# Substitutions in a nanobody against a DUF2511 protein

The target is a DUF2511 domain-containing protein from Gammaproteobacteria.

Target sequence: MNIRTTLIVVILFALSGCGQSSSSGLEVSKGEFGESWPFTVESGVVDCVDGQAAIFKTGGTSYQLNGFARSSGYAPIDPIWRENPEIPGVRVNIGSMIDLALEQC

Starting nanobody, numbered sequentially: QVQLQESGGGLVQAGDSLRLSCAASGRTFSLYDFGWFRQAPGKEREFVAGIEGPDGSTHYADFVKGRFTISRDNVKNTVYLQMNSLKPEDTAVYYCAATRVSFEALLTGSNAYWGQGTQVTVSS

Predicted starting complex, target first:
């Protein structure tokens, strides 16, 4: 068998690398973000649906991060959106999570 | 992020109309929910009107009573507040605000961007 057959197998493995567990999203965790971590849960996956809906997946539920995900019927983020410890009534900024999710589009 | 610039404020007589504009610059105007808020001297900032990005749903504070109309122009990246039948108690600095998260987030100021405000003064 020639070297081209071996290269085809390597190419297929590279394409298969797209199938890892986070292929449709980016894993994020509290440990990576410290105090800027905006959720009451410890980890999950940010992702993009339909080109503009930003979501956060954790515990078998997909939560809205932006208004398009909200209007598409994803669960409200409010129950897991951490309150700012320094400004009562205001939630921790989730803009960076929205940006990461939209990068998955 | 988005930058907001209000305009159209001024001094008017009771019963007059004004149209405020909020020009938005930055990424993706259509992804944002917008709102108008106002703050009179010595008072807390209060919600006036809001418009959602995805479906254009509008919301109004009770004191508006049909006198004000919020709208958006996604081509011009501008949000408007048409204010009719103005009263002296409408005198305030009017602020435009935007968020990507939800209308509820806008009401609490969570993940919100703010303009610098435009003064509206209504003389009797």
């Amino acid at each position: 068998m020639n070297i081209r057959t071996t290269l085809i197998v390597v190419i297929l493995f590279a394409l298969s690398g797209c199938g890892q567990s986070s292929s449709s999203g980016l894993e994020v965790s509290k440990g990576e973000f410290g105090e800027s971590w905006p959720f009451t849960v410890e980890s999950g996956v940010v992702d993009c649906v339909d080109g503009q809906a930003a979501i956060f997946k954790t515990g078998g539920t997909s939560y809205q991060l932006n208004g398009f995900a909200r209007s598409s019927g994803y669960a409200p983020i409010d129950p897991i959106w951490r309150e700012n410890p320094e400004i009562p009534g205001v939630r921790v900024n989730i803009g960076s999570m929205i940006d990461l999710a939209l990068e998955q589009c | 992020q988005v930058q907001l610039q209000e305009s159209g404020g001024g001094l008017v007589q009771a019963g007059d109309s004004l149209r405020l504009s909020c020009a938005a610059s930055g990424r993706t105007f259509s992804l944002y929910d917008f709102g108008w808020f106002r703050q009179a001297p010595g008072k807390e900032r209060e919600f006036v009107a809001g418009i959602e990005g995805p479906d254009g749903s509008t919301h109004y504070a009770d004191f508006v009573k049909g006198r004000f109309t919020i709208s958006r122009d996604n081509v011009k990246n501008t949000v408007y507040l048409q204010m009719n039948s103005l009263k002296p108690e409408d005198t305030a600095v009017y602020y435009c605000a935007a968020t990507r998260v939800s209308f509820e987030a806008l009401l609490t100021g969570s993940n919100a961007y703010w303009g610098q405000g435009t003064q509206v003064t209504v003389s009797s």

All structures here are computed rather than measured, so read every effect on binding as a prediction.

## Round 1

Problem: In the binder's CDR3 loop, Arg100 forms a salt bridge with target Asp99, hydrogen-bonds to the Gly95 backbone and touches Ile98. Binder Val101 lies against target Trp81 and Ile94. Is predicted binding better after R100H+V101T?

Solution: No, it is far worse, so the starting design remains the template, the best so far. No reliable pose emerges. Histidine is shorter and mostly uncharged, and threonine adds polarity beside hydrophobic groups; either could be responsible.

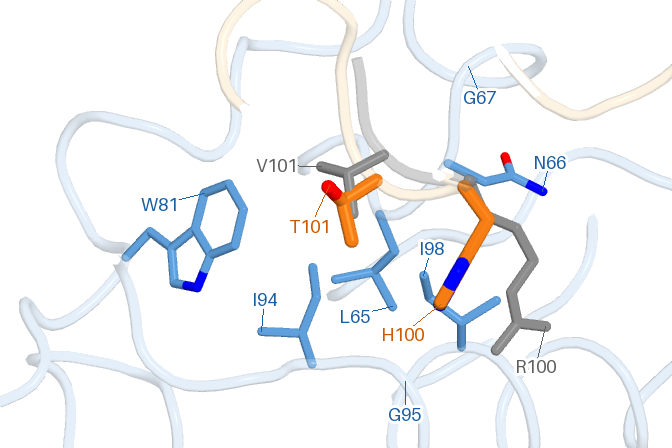
R100H+V101T overlaid on the template's pose near target Gly67, Trp81 and Ile98, with old side chains gray, new ones orange and target residues blue. In every panel, a dashed line is a polar contact in that particular model; the text follows the consensus of the predictions, so the two can differ.

## Round 2

Problem: Binder Asn111, in CDR3, touches target Trp81 and hydrogen-bonds to Asn93 and the backbones of Ile94 and Gly95. Would N111L tighten or loosen the modelled grip?

Solution: Loosen it greatly, and the template stays. The binder cannot be placed with confidence. Leucine is similar in size but lacks the amide, suggesting that hydrogen bonding matters here.

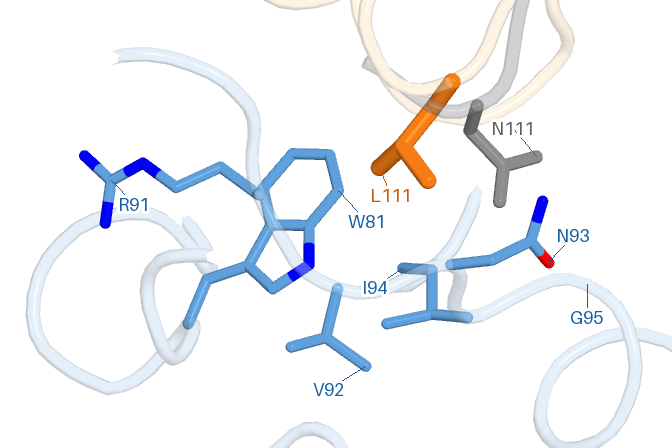
N111L overlaid on the template's pose, with target Trp81, Asn93, Ile94 and Gly95.

## Round 3

Problem: Binder Leu31, in CDR1, rests against Phe68 on a target helix. How would you characterise the predicted outcome of L31Q?

Solution: Greatly improved binding, and L31Q joins the template. Gln31 keeps the Phe68 contact and adds a hydrogen bond to target Asn66. Its methylene groups probably suit the ring while its amide reaches the polar neighbour.

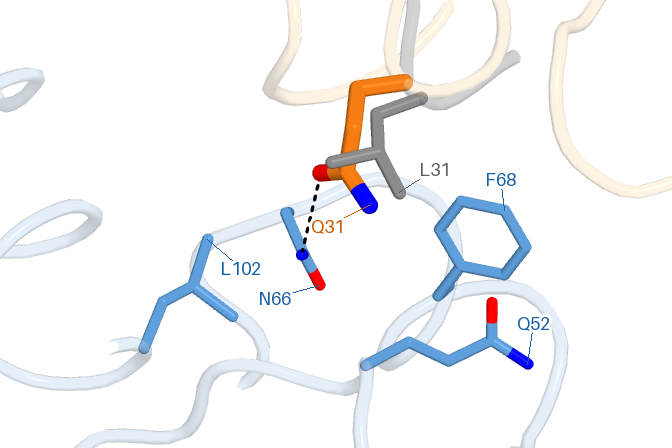
L31Q beside target Gln52, Asn66 and Phe68.

## Round 4

Problem: Binder Gln31 now engages both Asn66 and Phe68 of the target. Is predicted binding better after Q31T?

Solution: No, it is worse, so glutamine stays. Thr31 touches Phe68 but loses the Asn66 bond, and binder Val101 loses its backbone hydrogen bond to target Gln64. Threonine is polar but probably too short.

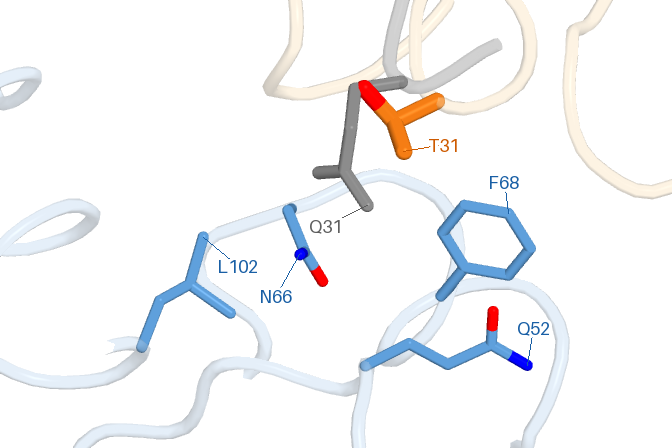
Q31T beside target Asn66 and Phe68.

## Round 5

Problem: In CDR3, binder Ala105 and Ser110 both touch target Trp81. Ser110 also contacts target Arg91 and hydrogen-bonds to its backbone. Would A105I+S110L tighten or loosen the modelled grip?

Solution: Tighten it, and both substitutions are kept. Ile105 meets Trp81, while Leu110 lies against target Gly89 and Val90. Binder Asn111 trades its three earlier hydrogen bonds for one to the Arg91 backbone and packs against that residue. Added hydrophobic contact may explain the gain, though neither substitution is tested alone.

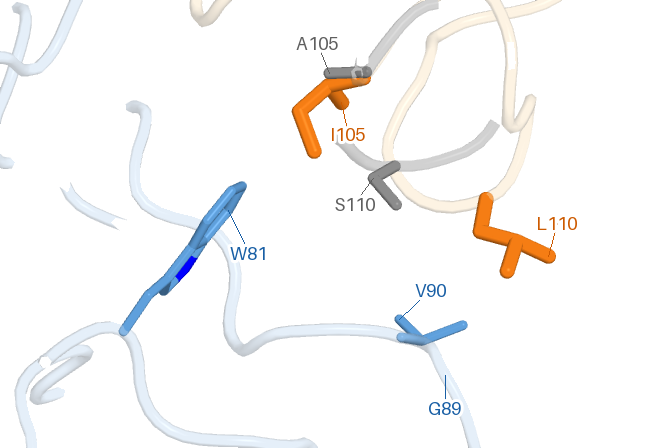
A105I+S110L near target Trp81, Gly89 and Val90, with the old binder overlaid on the new pose.

## Round 6

Problem: Binder Pro54, in CDR2, sits against Gly67, Phe68 and Ser71 of the target helix. How would you characterise the predicted outcome of P54V?

Solution: Improved binding, and P54V enters the template. Val54 touches the same three residues, so the contacts do not explain the gain. Removing proline's backbone constraint may let the loop settle better.

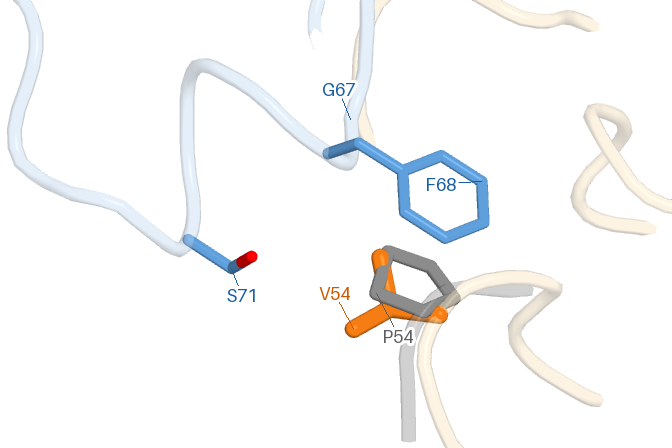
P54V against target Gly67, Phe68 and Ser71.

## Round 7

Problem: Binder Asn111 now nestles against target Trp81, Val90 and Arg91, hydrogen-bonding to the Arg91 backbone. Is predicted binding better after N111Y?

Solution: No, it is far worse, and asparagine stays. No dependable pose is found. Tyrosine can hydrogen-bond, but its large ring probably cannot put a polar group where the compact amide sits.

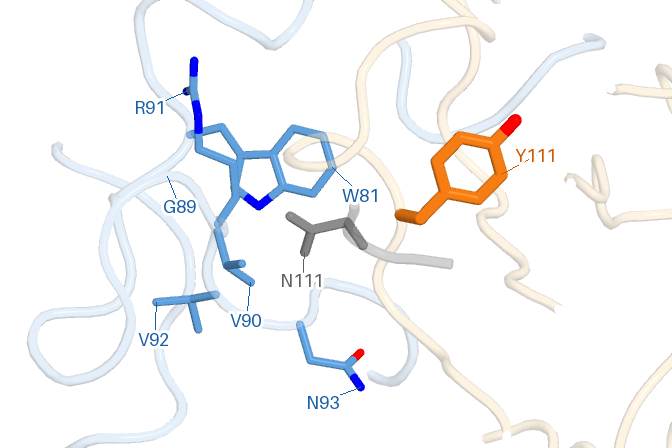
N111Y among target Trp81, Val90 and Arg91.

## Round 8

Problem: Binder Arg100 engages target Gly67, Gly95, Ile98 and Asp99, while binder Leu110 covers target Gly89 and Val90. Would R100Y+L110I tighten or loosen the modelled grip?

Solution: Loosen it greatly; neither substitution is kept. The arrangement of the complex becomes uncertain. Losing the charge that pairs with Asp99 is a plausible cause, but isoleucine's different branching could contribute.

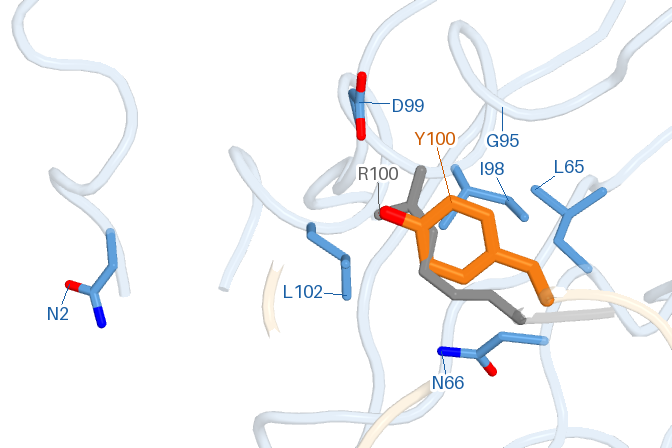
R100Y near target Gly95, Ile98 and Asp99.

## Round 9

Problem: Binder Val101 touches target Trp81, and its backbone hydrogen-bonds to target Gln64 and Gly67. How would you characterise the predicted outcome of V101T alone?

Solution: Severely impaired binding, so valine stays. Thr101 retains Gly67 and Trp81 and touches target Ile94, but the Gln64 bond disappears, and binder Val54 loses contact with Gly67. This hydrophobic site seems to need valine's particular fit, which a hydroxyl disturbs. V101T alone could therefore account for round 1.

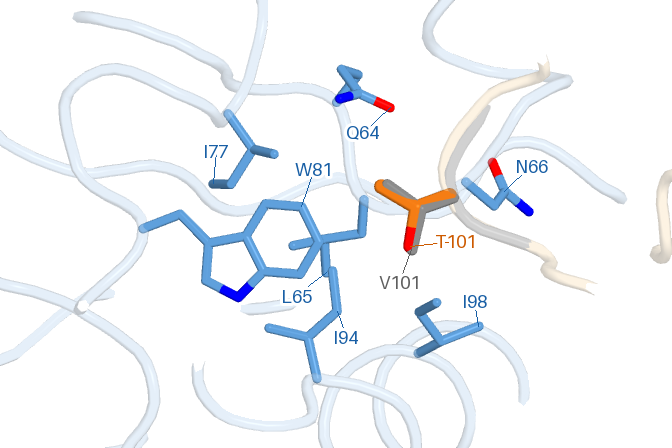
V101T near target Gln64, Trp81 and Ile94.

## Round 10

Problem: Binder Arg100 pairs with target Asp99 and bonds backbone to backbone with Gly67. Binder Asn111 bonds to the backbone of target Arg91. Is predicted binding better after R100P+N111S?

Solution: No, it is far worse, and the template stands. The pose is unreliable. Proline removes both the charge and the backbone NH, while serine may be too short to replace asparagine. Their effects cannot be separated.

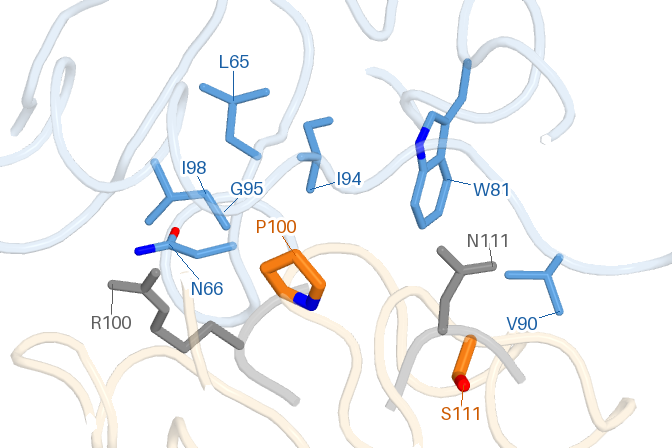
R100P+N111S near target Trp81, Val90, Gly95 and Ile98.

## Round 11

Problem: In the template, binder Arg27 of CDR1 also forms a salt bridge with target Asp99. Binder Asn111 sits against target Trp81, Val90 and Arg91. Would R27K+N111Y tighten or loosen the modelled grip?

Solution: Loosen it greatly, and both are discarded. No trustworthy pose results. N111Y does this by itself in round 7, so little can be learned about the charge-preserving R27K.

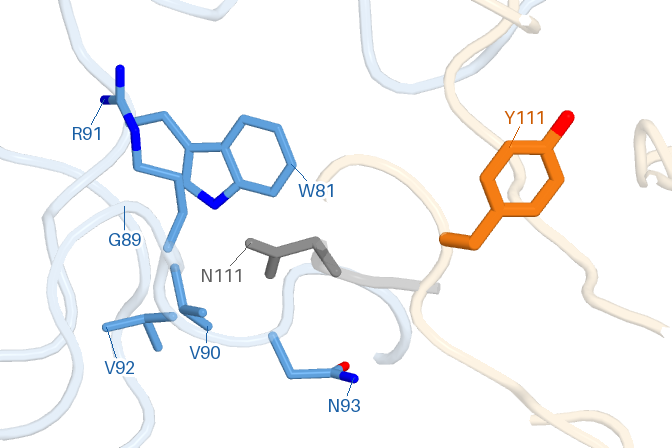
N111Y overlaid on the template's pose, with target Trp81, Val90 and Arg91.

## Round 12

Problem: Binder Gln31 now hydrogen-bonds to target Asn66 and the Gln52 backbone, and touches Phe68 and Leu102. Binder Tyr113, in CDR3, hydrogen-bonds to target Asn93. How would you characterise the predicted outcome of Q31T+Y113F?

Solution: Severely impaired binding, and the template stays. The binder has no convincing placement. Q31T costs less in round 4, so removing the tyrosine hydroxyl may add to the damage, although the template has changed since then.

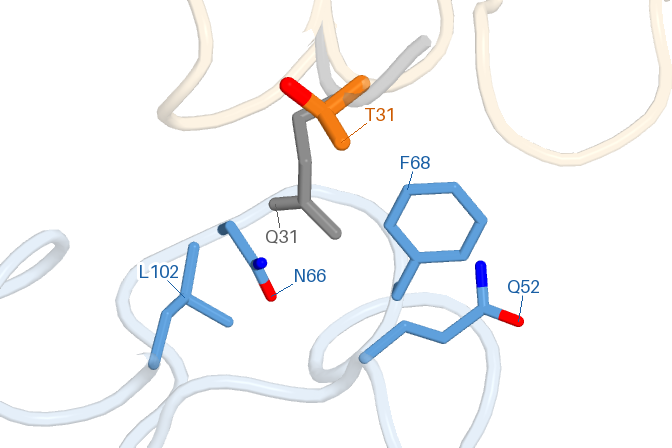
Q31T near target Gln52, Asn66, Phe68 and Leu102.

## Round 13

Problem: Binder Asn111 contacts target Trp81 and Val90 and hydrogen-bonds to the Arg91 backbone. Is predicted binding better after N111W?

Solution: No, it is far worse, so asparagine remains. The pose is again in doubt. Together with leucine and tyrosine, tryptophan suggests that hydrophobic bulk cannot replace a small, well-placed amide.

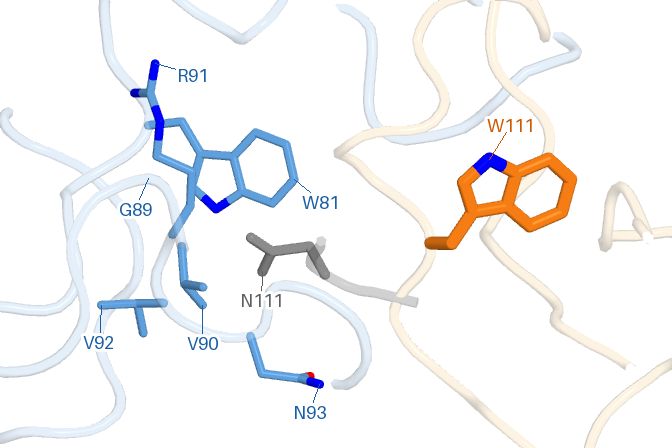
N111W overlaid on the template's pose, with target Trp81, Val90 and Arg91.

## Round 14

Problem: Binder Val54 touches target Gly67, Phe68 and Ser71. Binder Arg100 engages target Gly67, Gly95, Ile98 and Asp99. Would V54I+R100K tighten or loosen the modelled grip?

Solution: Loosen it greatly, and neither is kept. Ile54 touches only Phe68. Lys100 preserves the salt bridge and the Gly67 and Ile98 contacts but loses the Gly95 hydrogen bond. Isoleucine may fit the helix poorly, or lysine may lack arginine's bonding reach, or both.

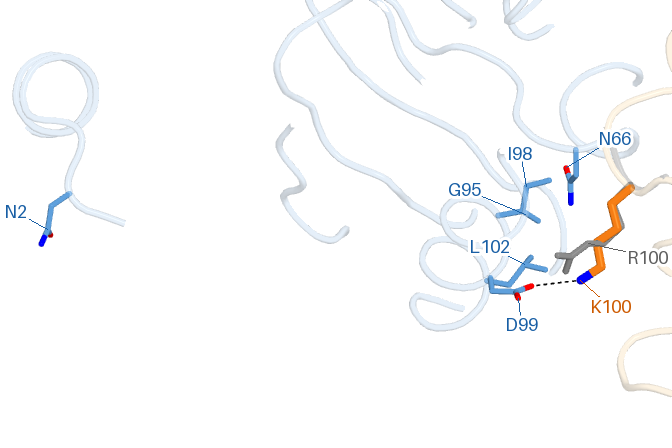
R100K near target Gly95, Ile98 and Asp99.

## Round 15

Problem: Binder Gly53, in CDR2, only grazes target Phe68. How would you characterise the predicted outcome of G53N?

Solution: Impaired binding, so glycine stays. Asn53 packs against Phe68, but binder Gln31 loses its bond to target Gln52, and binder Val54 loses target Gly67. The added side chain probably nudges its neighbours out of place.

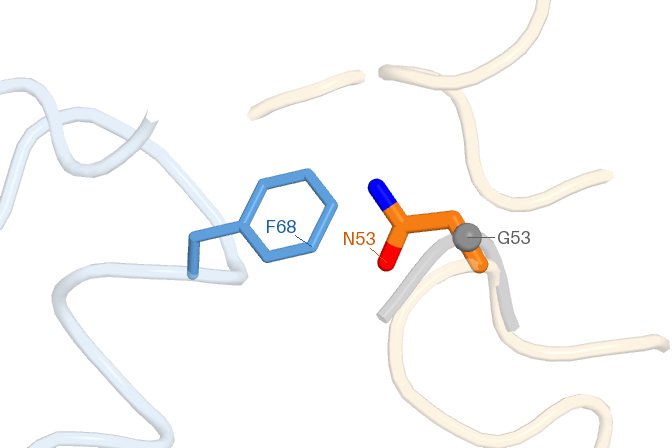
G53N beside target Phe68.

## Round 16

Problem: Binder Thr28, in CDR1, makes marginal contact with target Leu102. Is predicted binding better after T28W?

Solution: Not better; it is about the same, and the template is retained. Trp28 rests on Leu102, and binder Arg27 gains a salt bridge with target Glu103. Why these additions bring no clear benefit is not evident from the contacts.

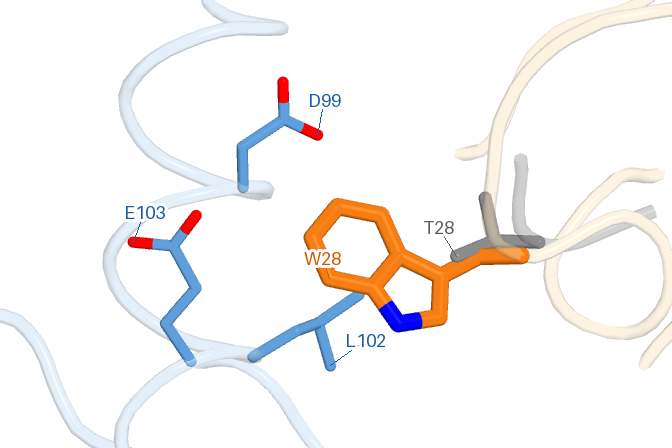
T28W near target Asp99, Leu102 and Glu103.

## Round 17

Problem: Binder Val101 rests on target Trp81, with backbone hydrogen bonds to target Gln64 and Gly67. Would V101L tighten or loosen the modelled grip?

Solution: Loosen it greatly, so valine stays. Like threonine, Leu101 keeps Gly67 and Trp81 and touches target Ile94, while the Gln64 bond and binder Val54's contact with Gly67 vanish. The site appears sensitive to size as well as polarity.

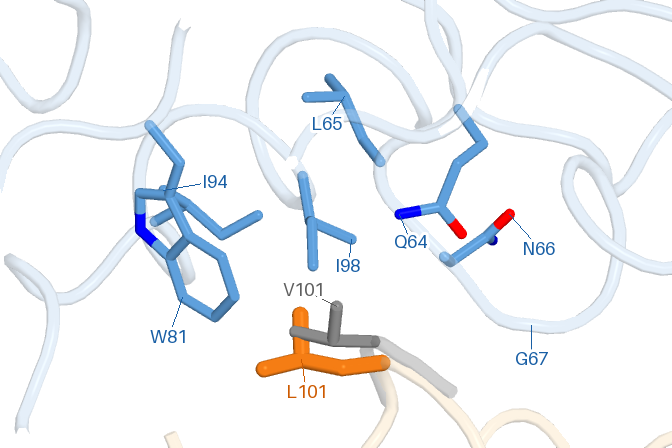
V101L near target Gln64, Gly67, Trp81 and Ile94.

## The final design and what the target favors

The best design is the template from round 6, carrying L31Q+P54V+A105I+S110L. It is predicted to bind far better than the start, with a confidently modelled interface.

Final sequence: QVQLQESGGGLVQAGDSLRLSCAASGRTFSQYDFGWFRQAPGKEREFVAGIEGVDGSTHYADFVKGRFTISRDNVKNTVYLQMNSLKPEDTAVYYCAATRVSFEILLTGLNAYWGQGTQVTVSS

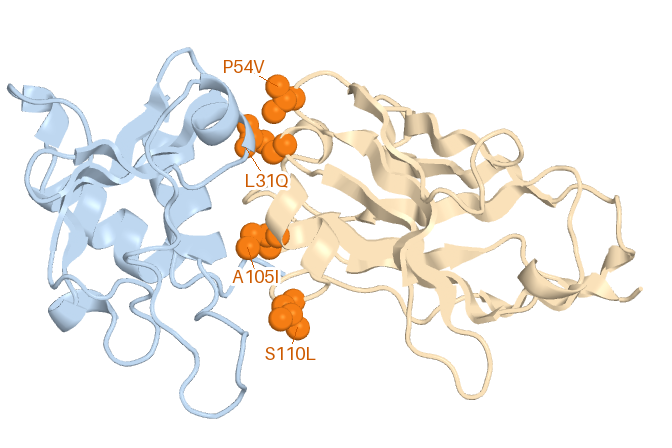
The final complex, with the target pale blue, the binder pale orange and side chains that differ from the start as orange spheres.

In CDR3, the predictions favor a compact hydrophobic valine at binder position 101 against target Trp81, and asparagine at 111 beside the target's Arg91 backbone. They also favor the hydrophobic pair of binder Ile105 and Leu110, which covers target Trp81, Gly89 and Val90. Arginine at binder position 100 appears to suit target Gly95 and Asp99, though it is never replaced alone. Binder Arg27, Glu104 and Tyr113 supply polar contacts to target Asp99, Arg70 and Asn93 respectively, but their individual value is untested.

Around target Phe68, the predictions favor glutamine at binder position 31, long and polar enough to reach target Asn66, with glycine at 53 and valine at 54. They disfavor hydrophobic or aromatic replacements at 111, a larger or more polar residue at 101, a short one at 31, and added contacts that displace those of neighbouring residues.